Client: A phenylalanine sits among other greasy residues on a strand of my target, protein PhnO from Spirosomataceae. The target sequence is: MGVVKAPTGELTAPILSFTMLRPATSDDLPFVYESLCDLEETTLPYPAFERIYHANLSNSAVRYVLAEADNVPVGFASCHVQLLLHHAGPVAEIQELYVRPDYRSQGVGQQLIEWFMDEARQAGWVHLEVTSNRKRQRTHAFYERLGLVWTSHKFVWKPDSHFDEMGSTP

My starting design is a 63-residue minibinder: MLIAVRIRIKKKGDTFKAKITFIYEDENGNPKILDEYDILGLLSDLDKVKKIVIRIYKYYQKQ

Predicted complex (target, then binder):
Amino acid sequence: MGVVKAPTGELTAPILSFTMLRPATSDDLPFVYESLCDLEETTLPYPAFERIYHANLSNSAVRYVLAEADNVPVGFASCHVQLLLHHAGPVAEIQELYVRPDYRSQGVGQQLIEWFMDEARQAGWVHLEVTSNRKRQRTHAFYERLGLVWTSHKFVWKPDSHFDEMGSTP
Amino acid sequence: MLIAVRIRIKKKGDTFKAKITFIYEDENGNPKILDEYDILGLLSDLDKVKKIVIRIYKYYQKQ
């Protein structure tokens, strides 16, 4: 596809697509690592990443979910459950949500969120939370369409950051 | 006119849930869901379901 031309009215064959969501496995580490490096726009420290990934795979409070399109990994999401006193129950938070750029706008992100919503209903989680980064404002609209409500701001302090105003905000 | 066949699968243990969606383009060029099917089955049968969907897709590919 070397040249982009104006859209044509040509009749094309129907598109066939298979999407599968499943729990992540240890074999998914390379895809998850590359995905989160892309998401964070940086090279994450691999030895620490690998150790955390495997620890969380065996942690019953953590859910890692893989999305595949035609047997190719295309998305990843994580959810961490904490027992919180002020909610008198388990509260789940989505910590990572990533879909490969060439598969965005095909409903993969929605399917990943819905996986956790279904689990929340089945497991009796008090609610499901996600923190949206300010520089990714399209994410707010995405979550609102799925029925999530913006309820709070997050304050961040770093050990040597009292002069730093680059913390996350809505 | 049919423009897409989409199969969305959730795999849990020995079972799967699949949602098969047939997407049609109306007179205005807008996509519309023509038919949608929900299937619950044993994971050992998933390949059979995939083969059936592929057969249906190939039929419409030649229309």

Consultant: Every structure and binding effect here is a computed estimate that only experiments could confirm. The starting design, our first parent, has no reliably predicted position on the target.

Client: Take Ala4→Phe + Lys11→Tyr, both in the binder's first strand, neither with known contacts. True or false: this would boost affinity.

Consultant: False; predicted affinity goes down. The mutant cannot be placed reliably either, so there are no contacts to explain the drop.

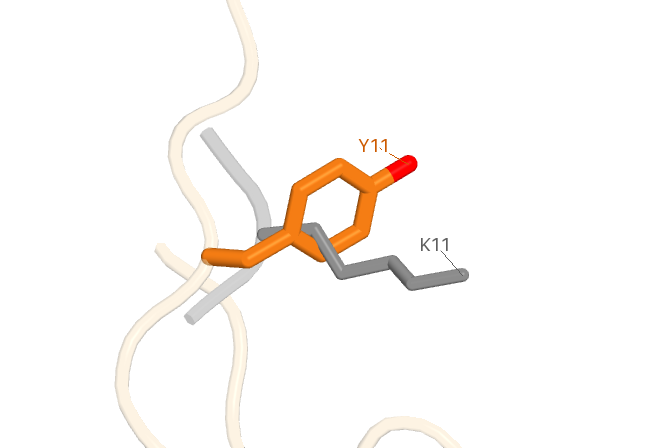
Lys11→Tyr, with no target residue near enough to draw; close-ups show old side chains in gray, new ones in orange and target residues in blue. These views use one predicted model apiece and draw its polar contacts as dashes; the discussion ignores those that don't recur across predictions.

Client: Characterise the outcome of Lys11→Val + Asn30→Lys, in the first and third strands, again with no established contacts.

Consultant: Greatly improved binding is predicted, and this becomes the parent. A clear pose emerges, with binder Val11 against the target's Met20 and Arg22 and hydrogen-bonded, backbone to backbone, with its Leu21. Lys30 has no lasting target contact. Valine favors strands and plausibly secures the pairing between the chains, though neither mutation is tested alone.

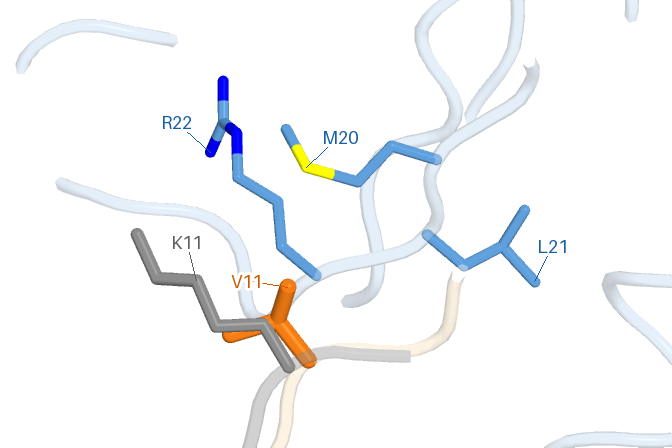
Lys11→Val beside target Met20, Leu21 and Arg22.

Client: Binder Ala4 grazes target Pro14 and Ile15, and Ile54, in the binder's helix, rests on target Phe18. Is Ala4→Arg + Ile54→Val an upgrade or a downgrade?

Consultant: A large predicted downgrade, with no dependable pose left. Arginine may crowd the strand, or the shorter valine may cover Phe18 poorly; the pair cannot tell us which.

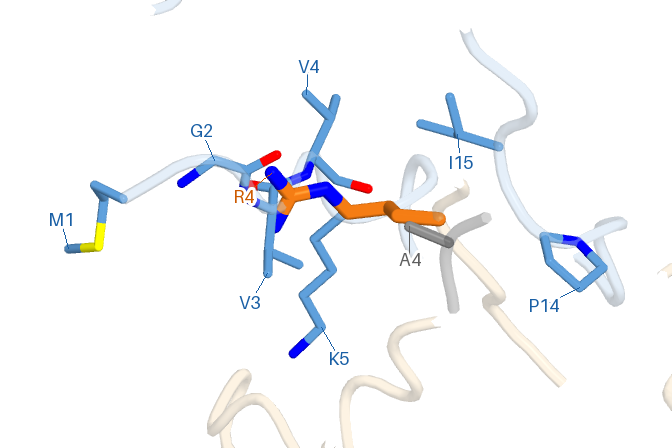
Ala4→Arg with target Pro14, Ile15 and the N-terminal residues.

Client: In the helix, Leu46 brushes target Met20, while Tyr57 lies against target Pro14 and Leu16 and hydrogen-bonds to the Pro14 backbone. Is Leu46→Val + Tyr57→Leu expected to increase affinity?

Consultant: No; a large decrease is expected. Val46 still brushes Met20, but Leu57 only skims Pro14. The pose shifts, and binder Ile54 leaves Phe18. Losing tyrosine's ring and hydroxyl probably unseats the helix, although Val46 could contribute.

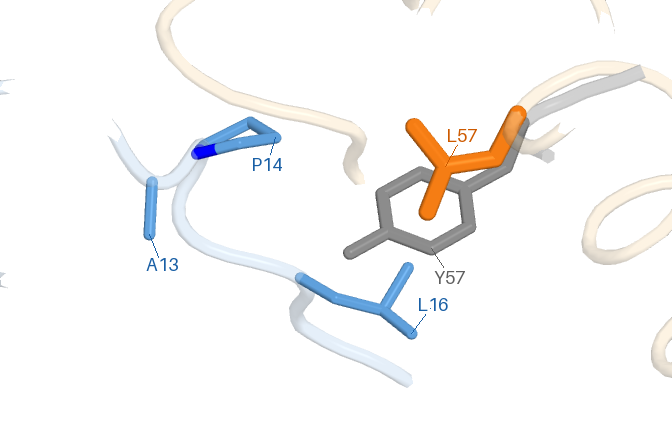
Tyr57→Leu near target Ala13, Pro14 and Leu16.

Client: Binder Val5 pairs its backbone with target Ile15 and Ser17 and touches Leu16. Binder Ile9 pairs with Thr19 and Leu21 and touches Met20. Does Val5→Trp + Ile9→Tyr bind more tightly than the parent?

Consultant: No; modelled binding is far weaker, and the pose becomes uncertain. Both original side chains are compact, branched and hydrophobic, so one or both aromatic replacements probably fit badly.

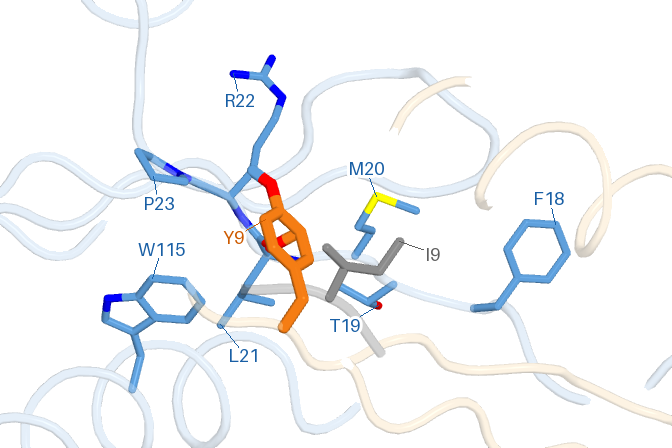
Ile9→Tyr with target Phe18 through Pro23 and Trp115.

Client: Consider Ala4→Pro, at that light contact with target Pro14 and Ile15. True or false: it binds less tightly than the parent.

Consultant: True, it is predicted to bind far less tightly, with no trustworthy placement. Proline lacks a backbone NH and restricts the chain's shape, so it likely distorts the strand that pairs with the target.

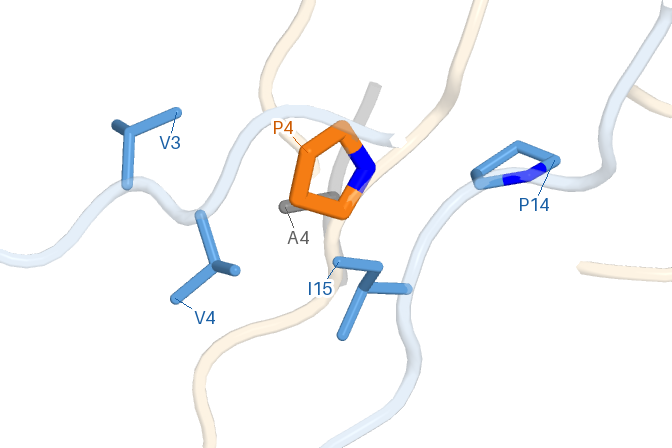
Ala4→Pro near target Val3, Val4, Pro14 and Ile15.

Client: Arg8, in the same binder strand, leans on Gln111 of a target helix. True or false: Arg8→Val would boost affinity.

Consultant: True, predicted affinity goes up, and Val8 is carried forward. It also leans on Gln111, so the contacts do not explain the gain. Valine's preference for strands may steady the binding shape.

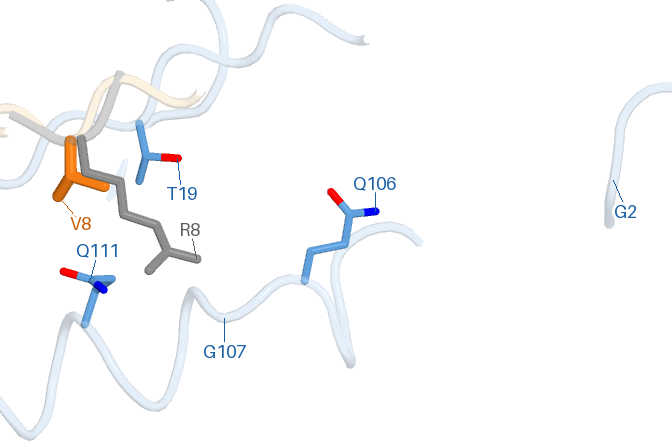
Arg8→Val with target Thr19, Gln106, Gly107 and Gln111.

Client: Leu2, in the binder's opening loop, sits against target Pro14, and Ile54 against Phe18. How would you characterise Leu2→Trp + Ile54→Ser?

Consultant: Impaired binding, by prediction. Trp2 leaves Pro14 and only grazes target Lys5 and Leu11, while Ser54 makes faint contact with Leu16 and Phe18. Binder Tyr57 gains contact with Ile15, but that apparently cannot offset the lost hydrophobic packing. Either mutation could be responsible.

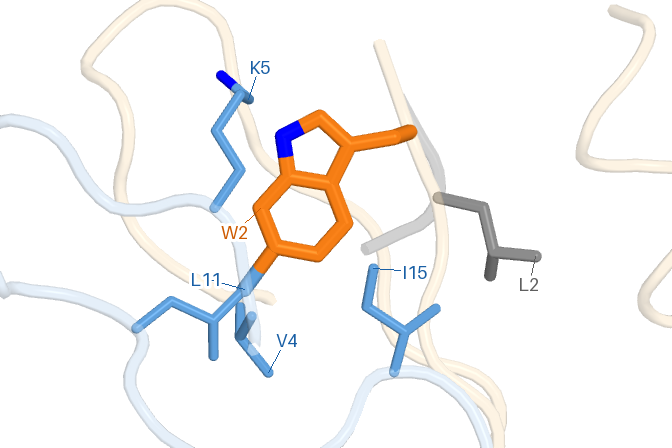
Leu2→Trp among target Val4, Lys5, Leu11 and Ile15.

Client: Binder Val11 meets target Met20, Leu21 and Arg22, and the helix's Gln61 skims target Ala13 and Pro14. Is Val11→Gly + Gln61→Arg an upgrade or a downgrade?

Consultant: A steep computed downgrade, and the binder no longer settles convincingly. Glycine removes the side chain and loosens the backbone, making it the likelier cause, though Arg61 is not cleared.

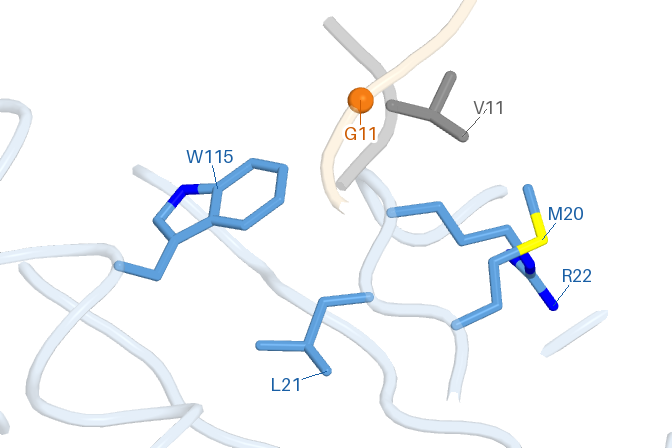
Val11→Gly with target Met20, Leu21, Arg22 and Trp115.

Client: Ala4→Asn + Tyr57→Lys replaces the alanine near target Pro14 and Ile15 and the tyrosine on Pro14 and Leu16. Is an increase in affinity expected?

Consultant: No; a large decrease is expected. Asn4 lightly touches Pro14, Ile15 and Ser17. Lys57 keeps Leu16 but loses Pro14, hydrogen bond included, and binder Ile54 comes off Phe18. That echoes the Leu57 mutant and suggests tyrosine positions the helix, although Asn4 may also cost something.

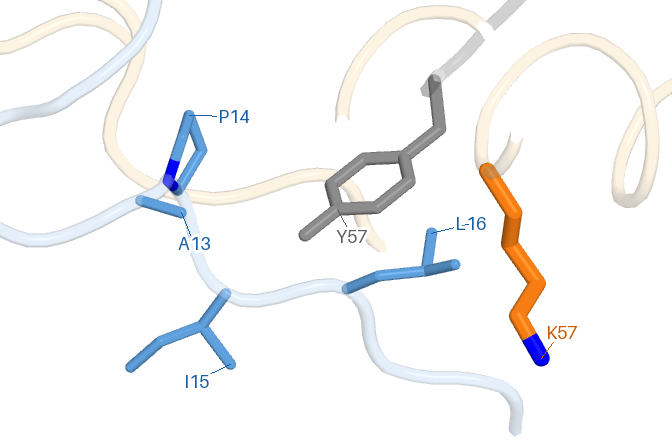
Tyr57→Lys beside target Ala13 through Leu16.

Client: Binder Ile7 makes backbone hydrogen bonds with target Ser17 and Thr19 and nestles against Phe18. Does Ile7→Trp bind more tightly than the parent?

Consultant: No; predicted binding is much weaker. Trp7 keeps the same bonds and still meets Phe18, so the contacts do not reveal why. Its bulk may strain the fit where the binder's strand and helix converge on that ring.

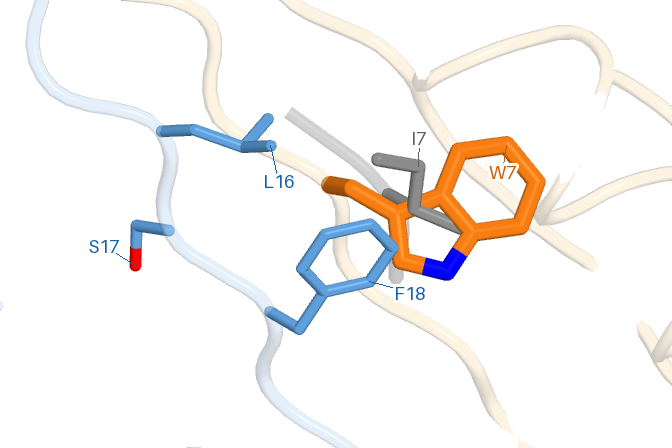
Ile7→Trp with target Leu16, Ser17 and Phe18.

Client: Ile9→Glu + Tyr57→Met changes the binder residue covering target Met20 and the one holding Pro14 and Leu16. True or false: it binds less tightly than the parent.

Consultant: True, far less tightly in the prediction, and no clear pose survives. Glutamate brings charge to a greasy contact, and methionine lacks tyrosine's ring and hydroxyl. Either might be enough.

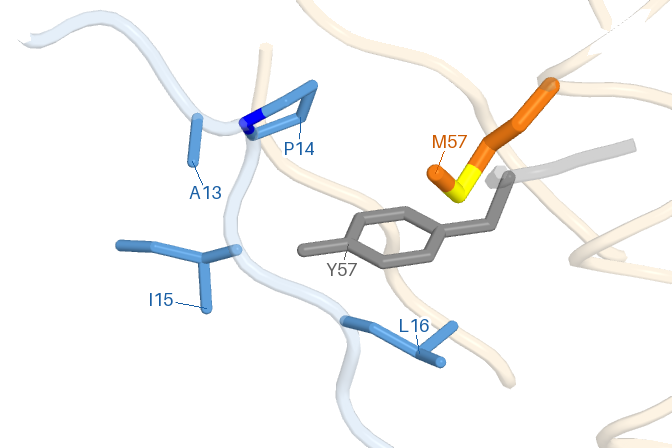
Tyr57→Met near target Ala13 through Leu16.

Client: Binder Val5 touches target Leu16 and pairs with Ile15 and Ser17. True or false: Val5→Ile would boost affinity.

Consultant: False; predicted affinity stays about level, so the parent stands. Ile5 makes the same contacts, and its extra carbon seems to be accommodated without adding much.

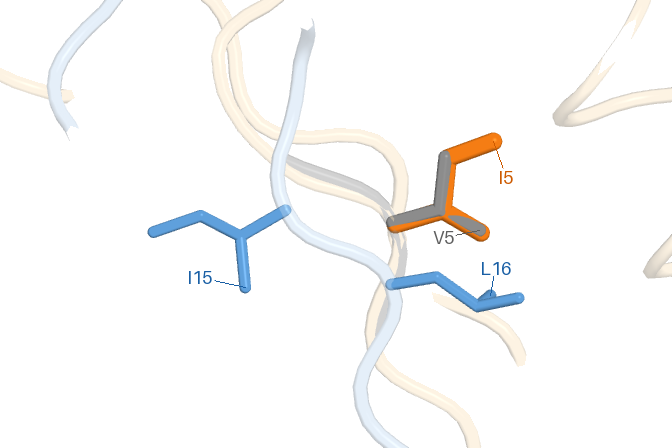
Val5→Ile beside target Ile15 and Leu16.

Client: Characterise Ile7→Val + Lys32→Arg. Ile7 meets target Ser17, Phe18 and Thr19, while Lys32, in the binder's third strand, has no persistent target contact.

Consultant: Improved binding is predicted, and both mutations enter the parent. Val7 keeps the backbone bonds and the Phe18 contact, and Arg32 finds no regular partner on the target. A smaller side chain may fit Phe18 more comfortably, consistent with tryptophan's poor showing, but Arg32 could matter indirectly.

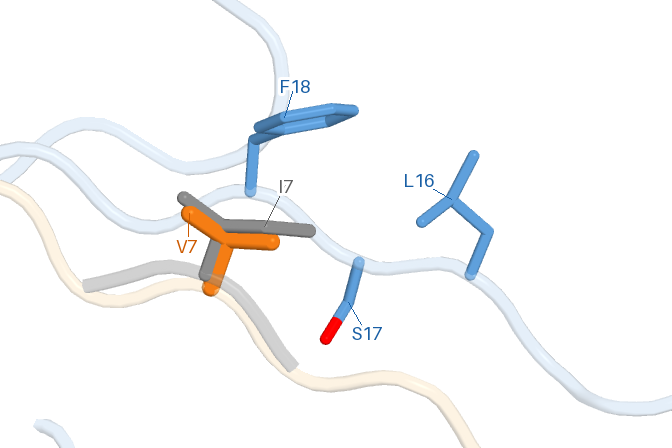
Ile7→Val with target Leu16, Ser17 and Phe18.

Client: What about Val5→Ile + Ile23→Tyr? Val5 lies on target Leu16, and Ile23, in the binder's second strand, has no stable target contact. Upgrade or downgrade?

Consultant: A predicted upgrade, and the new parent. Ile5 retains valine's contacts, and Tyr23 does not consistently reach the target. Ile5 alone was neutral in the previous parent, which points to Tyr23 or the combination, perhaps through the binder's own fold. The contacts cannot settle it.

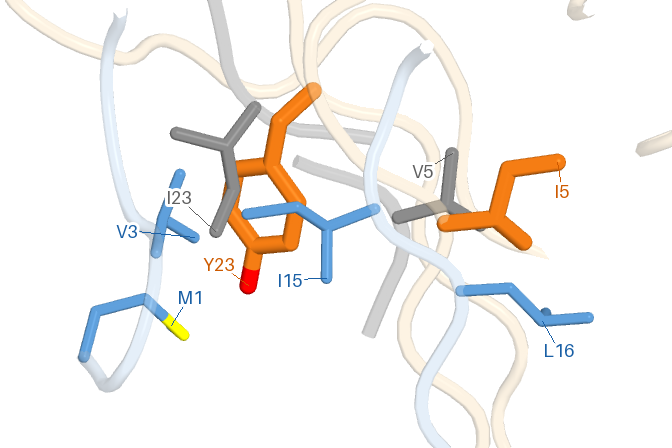
Val5→Ile + Ile23→Tyr with target Met1, Val3, Ile15 and Leu16.

Client: Arg6, in the binder's first strand, brushes target Ser17, Gln106, Gly107 and Gln111. Pro31, in the third, has no lasting target contact. Is Arg6→Lys + Pro31→Leu expected to increase affinity?

Consultant: No; a large decrease is expected. Lys6 brushes only Ser17 and Gln106, and Leu31 settles against target Met1. Such modest changes hardly explain the drop. Arginine's reach may matter, or proline may help shape the binder.

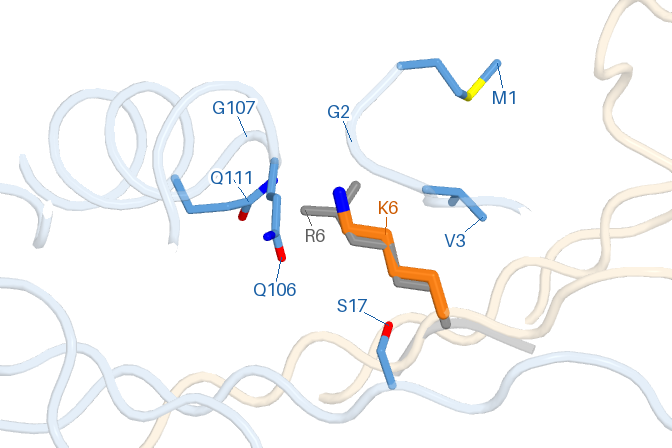
Arg6→Lys with target Ser17, Gln106, Gly107, Gln111 and the N-terminal residues.

Client: Binder Val7 pairs with target Ser17 and Thr19 and touches Phe18, and Lys12, in the same strand, skims target Gln122. Does Val7→Thr + Lys12→Arg bind more tightly than the parent?

Consultant: No, modelled binding is essentially unchanged, and the parent stays. Thr7, similar to valine in shape, keeps its contacts. Arg12 lies against target Trp115 and hydrogen-bonds to its backbone, but binder Val11 loses Arg22. Gains and losses may cancel.

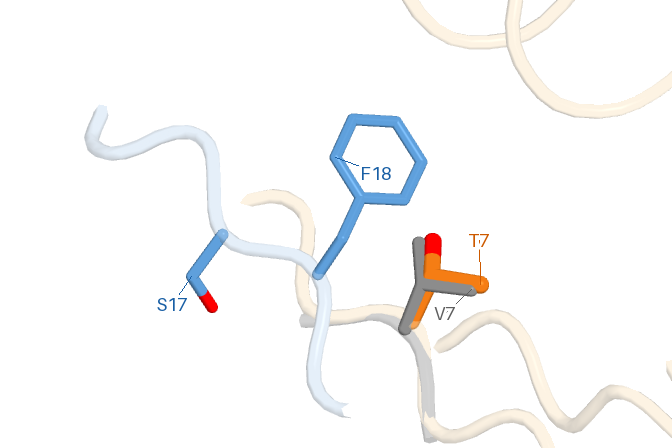
Val7→Thr beside target Ser17 and Phe18.

Client: Which design comes out best overall?

Consultant: The one carrying Val5→Ile + Ile7→Val + Arg8→Val + Lys11→Val + Ile23→Tyr + Asn30→Lys + Lys32→Arg. It has a confidently modelled interface and far better predicted binding than the start. Its sequence is: MLIAIRVVIKVKGDTFKAKITFYYEDENGKPRILDEYDILGLLSDLDKVKKIVIRIYKYYQKQ

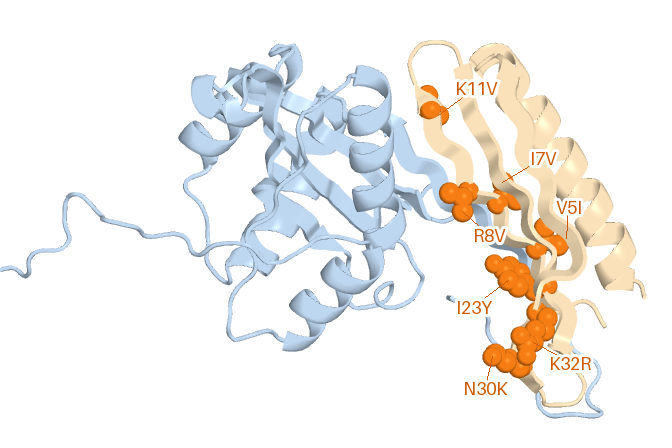
The final complex, with the target pale blue, the binder pale orange and side chains that differ from the start as orange spheres.

Client: So what does this target want from a binder?

Consultant: The predictions favor a strand that pairs, backbone to backbone, with target Ile15, Ser17, Thr19 and Leu21, using binder positions 3, 5, 7, 9 and 11. Compact, branched side chains suit it: valine or isoleucine at 5 against Leu16, valine or perhaps threonine at 7 against Phe18, isoleucine at 9 against Met20, and valine at 11 against Met20 and Arg22. On the strand's other face, Val8 meets target Gln111, while Lys10 lies on Trp115 and forms a salt bridge with Asp118, though Lys10 is never varied.

They also favor a helix that covers target Phe18 with Lys50, Val53 and Ile54, and sets Tyr57 on Pro14 and Leu16, its hydroxyl probably supplying the bond to the Pro14 backbone. Binder Leu2 adds packing at Pro14.

The clearest things to avoid are proline at 4 and tryptophan at 7, each predicted to be very costly alone. Paired mutations also argue, less directly, against other replacements of Ala4, aromatics at 5, 9 or 11, charge at 9, glycine at 11, shrinking Ile54 and giving up Tyr57.